A nanobody against acetolactate synthase

The surface this nanobody covers on acetolactate synthase from a Xanthomonadales bacterium is a helix lying beside the edge of a beta sheet. Hydrophobic side chains fill the seam between them, and charged residues ring the patch. Every structure and outcome here is a computational prediction, and none comes from an experiment.

Target sequence: MYHSLDIRLSASEGAVIRTLGLIERRGFSLGKCSISEAGSNGRSMQLTVASSRSGDLLKRQLQRLHDVHSVELKPAVSIQKSPGIRPINRRT

Starting nanobody: DVQLQASGGGSVQAGGSLRLSCVASQNDFSNYLVGWYRQVPGSQRERVALILRKESEPAGSVEGRFTISRDNAKNSIYLQMNNLKPEDSAVYYCRASEEPPYWGQGTQVTVSS

Co-folded model of the target and the binder:
Amino acid sequence: MYHSLDIRLSASEGAVIRTLGLIERRGFSLGKCSISEAGSNGRSMQLTVASSRSGDLLKRQLQRLHDVHSVELKPAVSIQKSPGIRPINRRT
Amino acid sequence: DVQLQASGGGSVQAGGSLRLSCVASQNDFSNYLVGWYRQVPGSQRERVALILRKESEPAGSVEGRFTISRDNAKNSIYLQMNNLKPEDSAVYYCRASEEPPYWGQGTQVTVSS
Repeated sequence: MYHSLDIRLSASEGAVIRTLGLIERRGFSLGKCSISEAGSNGRSMQLTVASSRSGDLLKRQLQRLHDVHSVELKPAVSIQKSPGIRPINRRT
Repeated sequence: DVQLQASGGGSVQAGGSLRLSCVASQNDFSNYLVGWYRQVPGSQRERVALILRKESEPAGSVEGRFTISRDNAKNSIYLQMNNLKPEDSAVYYCRASEEPPYWGQGTQVTVSS
């Protein structure tokens, strides 16, 4: 299942990659990611992640990080060709 | 559809070095989140390094030995592997983060003692 997050990060060097590394270490597969340039208000990151784990749990874990100013969890919207292997066909 | 070509594998003695390359077909690869992963038969793929723009992070198991880098002019991602050990023997894949992720063809690394 895919989860969409809007993450506001500090502008500190390394904040983006440390956050992404943590997400993957917590069992979320990293999907599409885009980041803004660093500015006076930090960076914005839009990220999708794939996991059977709760997106709310991930949001709470991210909110505790020094590098993370805010996290918003958007309702999951299936993107075409999702690798979710539960088609309505004869596959399990 | 992004196509990734991983190369640079081969056989090397323990303590040796190899440099893997991952070349993408898309012009705008510079903003992709890219990782190197490795897999031995019967196991899950393991991430060995991750890079986004200029920021990179090696996995703890290879910290200090492997370095990931990016050359945007060549649309390429590199994995420099130093002080190789037999347990580093695996098929190495590059991956671009998308939905679904794009995986390259693997390149075999074999480290003999």

Residues are numbered sequentially along each chain, not by an antibody scheme. All replacements are in the nanobody, and each mutant is compared with the parent sequence, the best design up to that point.

1. The first mutant combines L52F and E55Y in CDR2 with S97T in CDR3. L52 rests on the target's I35, E55 grazes the stretch from G14 to I17, and S97 lies against G31. Predicted affinity decreases, so the parent sequence stays. The mutant has no reliable pose, which leaves the effects of the three larger side chains unresolved.

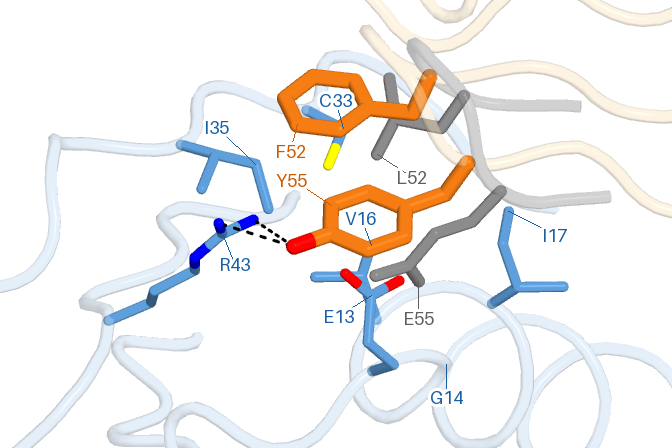
E55Y and L52F near the target's G14, I17 and I35, with old side chains in gray, new ones in orange and target residues in blue. Dashes in these pictures mark polar contacts in a single prediction; a bond that most other predictions lack is treated as absent in the text.

2. L52V shortens the side chain touching the target's I35, while R95L replaces a CDR3 arginine that hydrogen-bonds to the target's S29 and the backbone of L30. The pair is predicted to destabilize the complex and is dropped. No convincing pose emerges, but a leucine side chain cannot make those hydrogen bonds, which may be part of the cost.

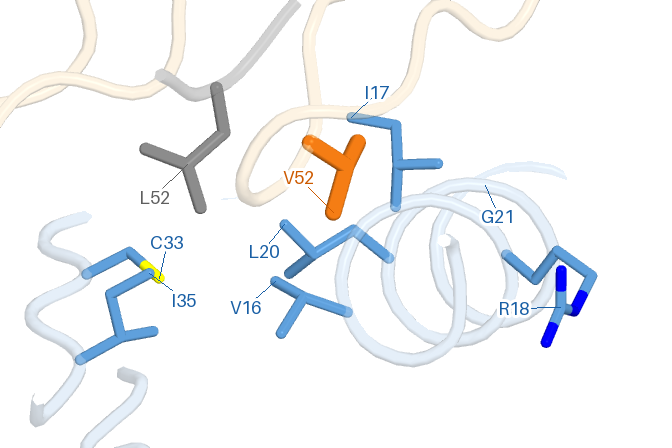
L52V, overlaid on the parent pose, near the target's V16, I17 and I35.

3. Next come R53W, E57D and E99Q. In CDR2, R53 packs against the target's I35, hydrogen-bonds to its backbone and forms a salt bridge with E37, while E57 leans on I17. In CDR3, E99 touches the target's Y2 and hydrogen-bonds to T48. Predicted affinity is lower, and none is kept. The pose is uncertain, though losing the salt bridge is one plausible cause.

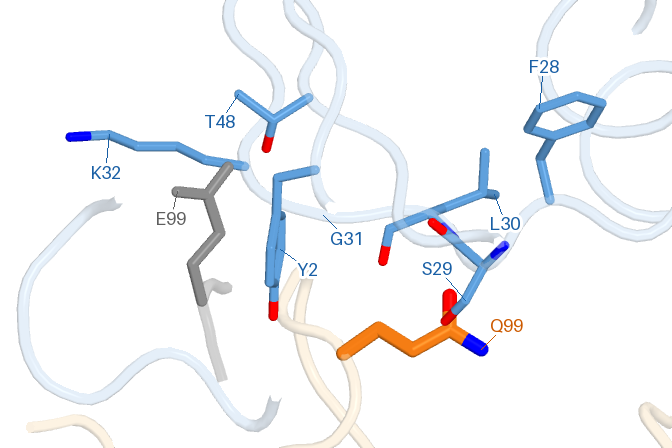
E99Q, overlaid on the parent pose, beside the target's Y2, K32 and T48.

4. E55I puts a hydrophobic residue where glutamate skims the start of the target's helix, and R95G removes the side chain that bonds to the target's S29 and L30. Predicted affinity falls, leaving the parent sequence in place. The model cannot place this mutant with confidence. Both mutants lacking R95 fare worse, suggesting that it helps at this stage, although neither changes it alone.

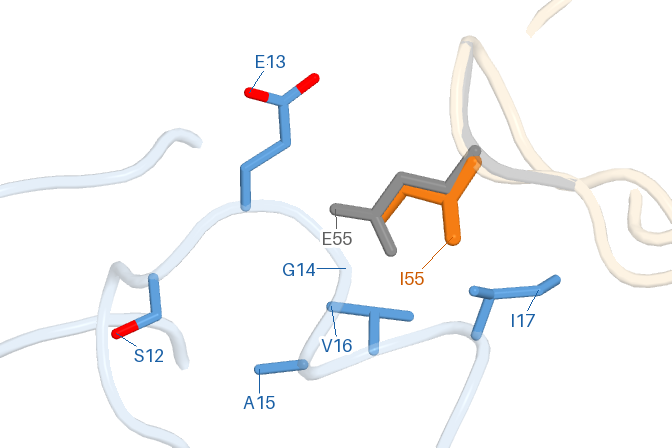
E55I, overlaid on the parent pose, beside the target's G14, V16 and I17.

5. This mutant carries N31G and L33I in CDR1, plus P100G in CDR3. L33 sits against the target's L20, L30 and C33, whereas N31 only brushes C33 and P100 only brushes Y2. The set is predicted to be harmful and is discarded. With no dependable pose, the cause is open: isoleucine may fit the seam less well, or the glycines may loosen the loops.

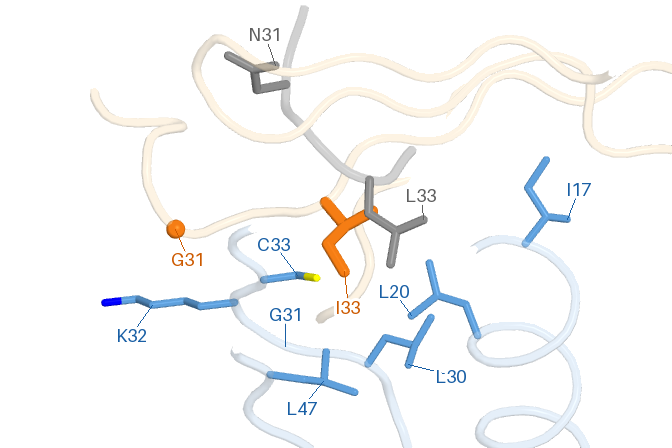
L33I and N31G near the target's L20, L30 and C33.

6. R53Y replaces the arginine that reaches the target's I35 and E37, and S97E places an acid where serine meets the target's G31. Predicted affinity falls sharply, so both are left behind. There is no trustworthy pose to inspect. Trading a salt bridge for a charge pressed against the target's strand could be costly on both sides.

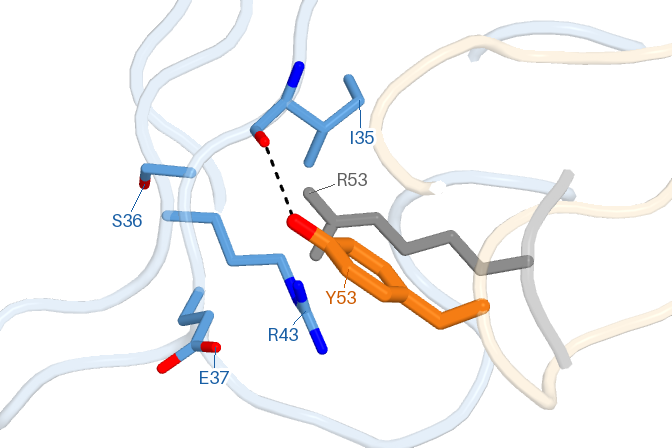
R53Y beside the target's I35, E37 and R43.

7. E98S, on its own, shortens a CDR3 glutamate that packs against the target's K32. Predicted affinity rises, and this mutant becomes the parent sequence. The serine only lightly touches the target's L30, G31 and K32, but neighboring E99 gains a hydrogen bond to the K32 backbone. A smaller side chain probably lets the loop settle against the strand, outweighing any attraction between glutamate and lysine.

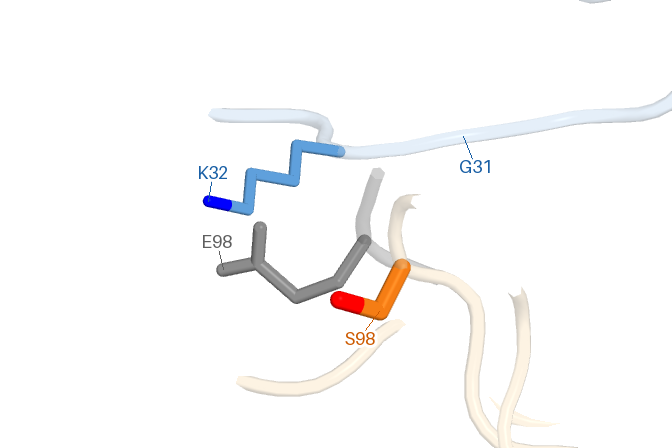
E98S beside the target's G31 and K32.

8. L50A and I51T alter adjacent CDR2 residues. L50 now packs against the target's I17 and L20, and I51 makes glancing contact with I17. The pair is predicted to destabilize the complex strongly and is not retained. No firm pose is found. Alanine would cover less of the hydrophobic helix face, while threonine might disturb the nanobody's own packing.

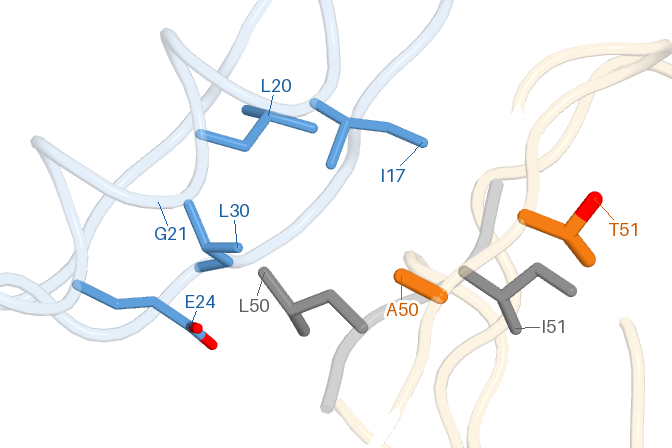
L50A and I51T near the target's I17, L20 and G21.

9. L52F is now paired with E55Q. L52 still rests on the target's I35, and E55 lies loosely along G14 to I17 and R43. Predicted affinity is much lower, and the parent sequence stands. Without a credible pose, the extra bulk of the ring cannot be separated from the loss of the negative charge.

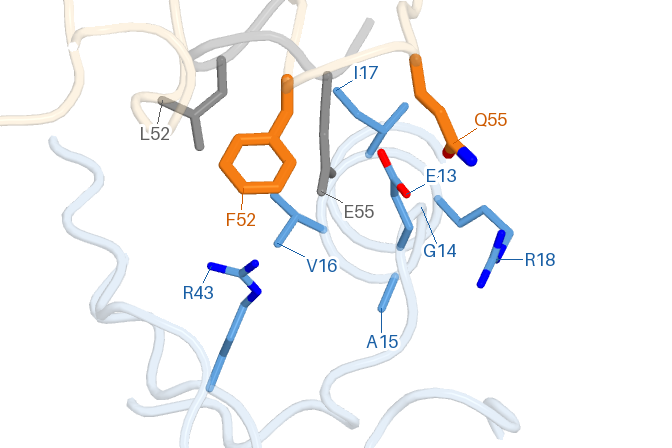
E55Q and L52F near the target's G14, I17 and R43.

10. S97L alone enlarges a CDR3 serine that lies against the target's L30 and G31. It is predicted to be very harmful, so serine stays. The mutant has no settled pose. In this parent's arrangement, there may be too little room for leucine between the loop and the strand.

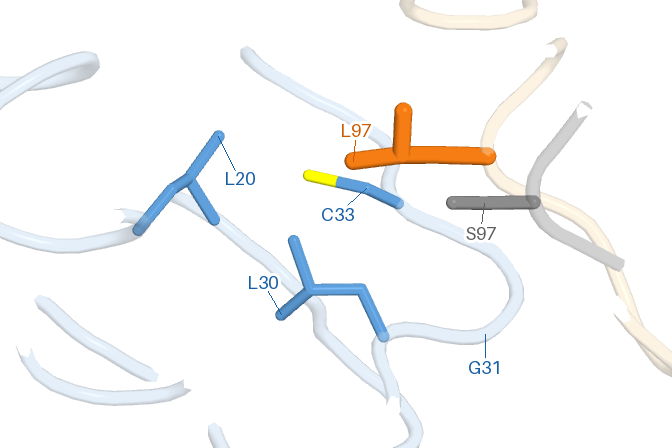
S97L near the target's L20, L30 and G31.

11. S56T and E57L change two CDR2 residues facing the target's I17, which S56 grazes and E57 packs against. Predicted affinity increases, and both are carried forward. T56 remains marginal, L57 contacts the target's I17 and R18, and E55 now packs against G14 and hydrogen-bonds to its backbone. Leucine is a more natural partner for isoleucine than glutamate is, so it may drive the gain, though it is not tested alone.

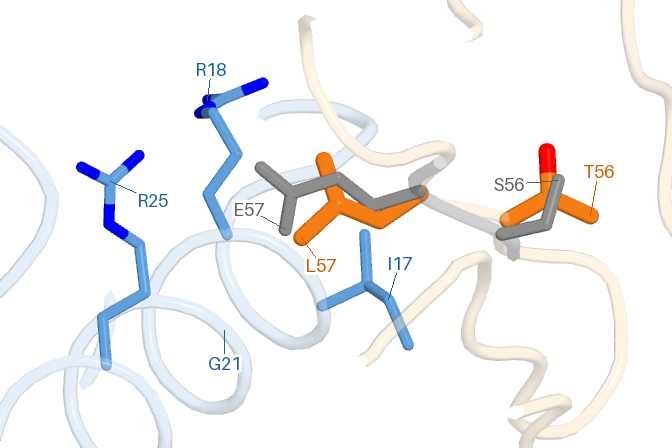
E57L and S56T beside the target's I17 and R18.

12. This mutant brings together L52F, S97L and E99S. L52 touches the target's I35, S97 touches L30 and G31, and E99 contacts Y2, K32 and T48, with a hydrogen bond to the last. The trio is predicted to stabilize the complex and joins the parent sequence. The pose shifts, and F52 spans the target's V16, I17, I35 and R43. L97 and S98 both make backbone-to-backbone hydrogen bonds with the target's C33, and N31 bonds to the backbone of I35. In exchange, S99 has no steady contact, L33 leaves the target's L30, and framework Y37 loses its hold on E24.

L52F has appeared in two unsuccessful mutants, and S97L has fared badly alone. Perhaps releasing the E99 contacts lets the nanobody move to where both larger side chains fit, but the credit belongs to the combination in this background.

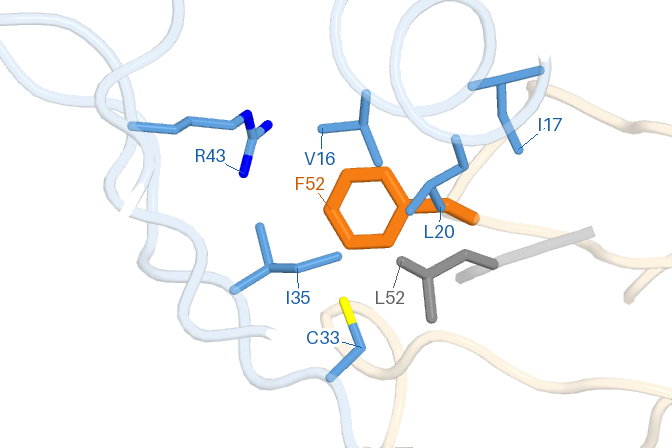
L52F among the target's V16, I17, I35 and R43.

13. L33R puts a charge where leucine packs against the target's L20, C33 and I35, and L97A trims a residue whose backbone pairs with C33. Predicted affinity decreases steeply, and neither is adopted. The pose is unreliable. Alanine can still make backbone hydrogen bonds, so arginine in the hydrophobic seam is the likelier problem, although the L97 side chain could also support the loop.

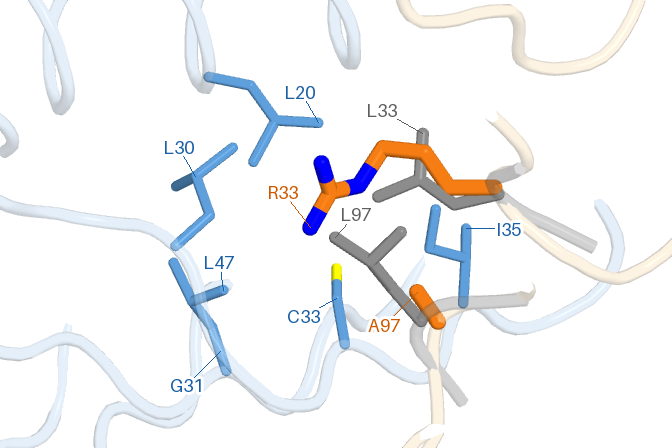
L33R and L97A, overlaid on the parent pose, near the target's L20, C33 and I35.

14. E55D is combined with P100G. E55 packs against the target's E13, G14 and I17 and hydrogen-bonds to the backbones of G14 and I17, while P100 has no lasting target contact. Predicted affinity is higher, making this the new parent sequence. D55 keeps the packing and the G14 bond, and K54 gains contact with the target's E13, but G100 makes no steady contact. Aspartate often suits the start of a helix, where backbone NH groups are exposed. Yet here it loses the I17 bond and sits near the like charge of E13, so the contacts do not fully explain the gain.

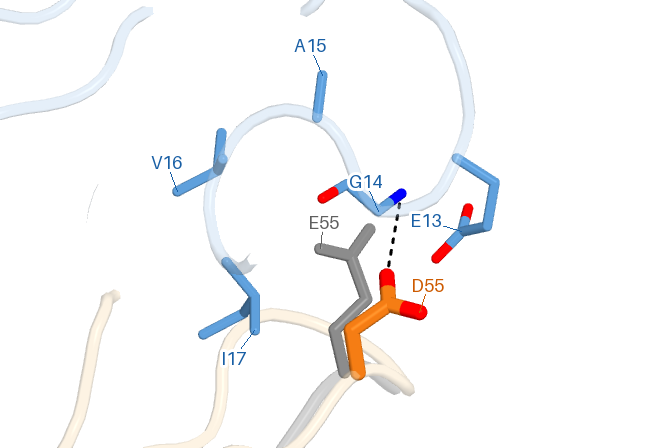
E55D beside the target's E13, G14 and I17.

15. L33F enlarges the residue lying on the target's L20, C33 and I35, and T56N replaces a threonine that just reaches I17. Predicted affinity is far lower, so the parent sequence is unchanged. No clear pose results. The ring may be too bulky for the seam, but the asparagine could also contribute.

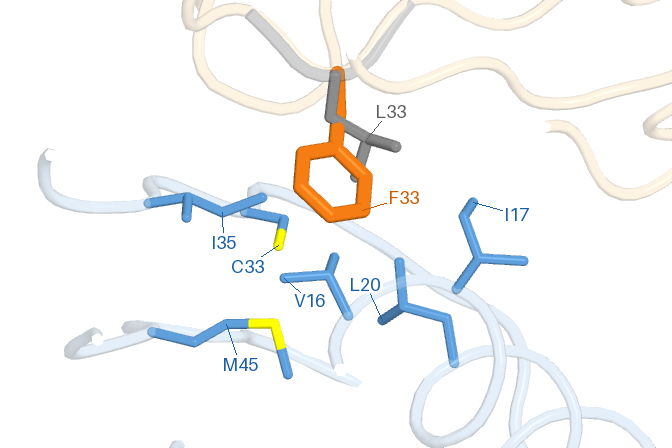
L33F, overlaid on the parent pose, near the target's L20, C33 and I35.

16. L33F is paired with T56A, changing the same contact with the target's L20, C33 and I35 and the same light touch on I17. Predicted affinity again falls a long way, and the mutant is set aside. It too lacks a reliable pose. Two similar results point toward the shared phenylalanine, though both mutants also lose T56.

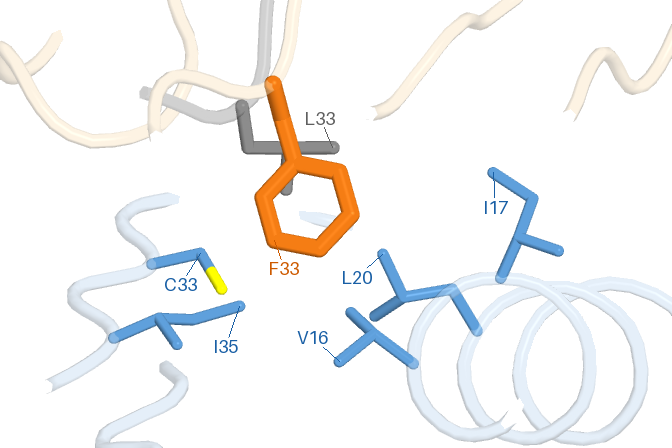
L33F among the target's I17, L20, C33 and I35.

The best design is mutant 14, which carries L52F, E55D, S56T, E57L, S97L, E98S, E99S and P100G. Its predicted affinity is far higher than that of the starting nanobody, and its interface is modelled with confidence.

Final nanobody: DVQLQASGGGSVQAGGSLRLSCVASQNDFSNYLVGWYRQVPGSQRERVALIFRKDTLPAGSVEGRFTISRDNAKNSIYLQMNNLKPEDSAVYYCRALSSGPYWGQGTQVTVSS

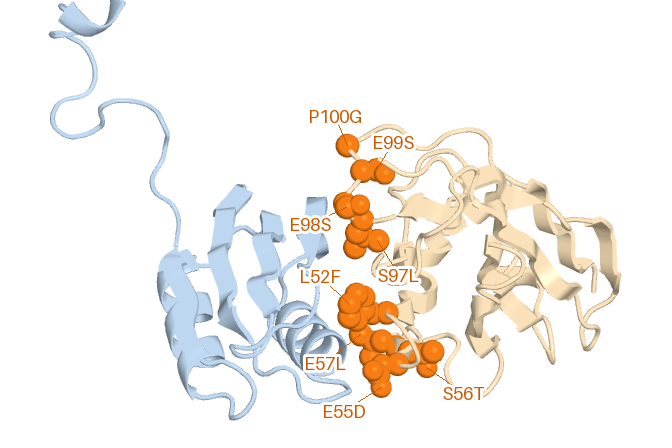
The final complex, with the target in pale blue, the nanobody in pale orange and side chains that differ from the start as orange spheres.

For this target, the predictions favor hydrophobic cover over V16, I17, L20, C33 and I35, supplied by the nanobody's L33, F52 and L57. They also favor hydrogen bonds along the exposed strand: the backbones of L97 and S98 pair with the target's C33, while N31 bonds to the backbones of I35 and S36 and also to R43. Serine is preferred to glutamate at nanobody position 98. At the rim, the acidic D55 bonds to the target's G14 backbone, K54 lies against E13, and framework R47 keeps its salt bridge with E24.

The predictions argue against replacing the nanobody's L33 with a charged, aromatic or beta-branched residue, shrinking L50, or making R53 aromatic, although each was tried only alongside other replacements, and R53 ends up near the like charge of the target's R43. Above all, they caution against transplanting F52 or L97 separately, since these are favored only together, with S99, in the shifted pose.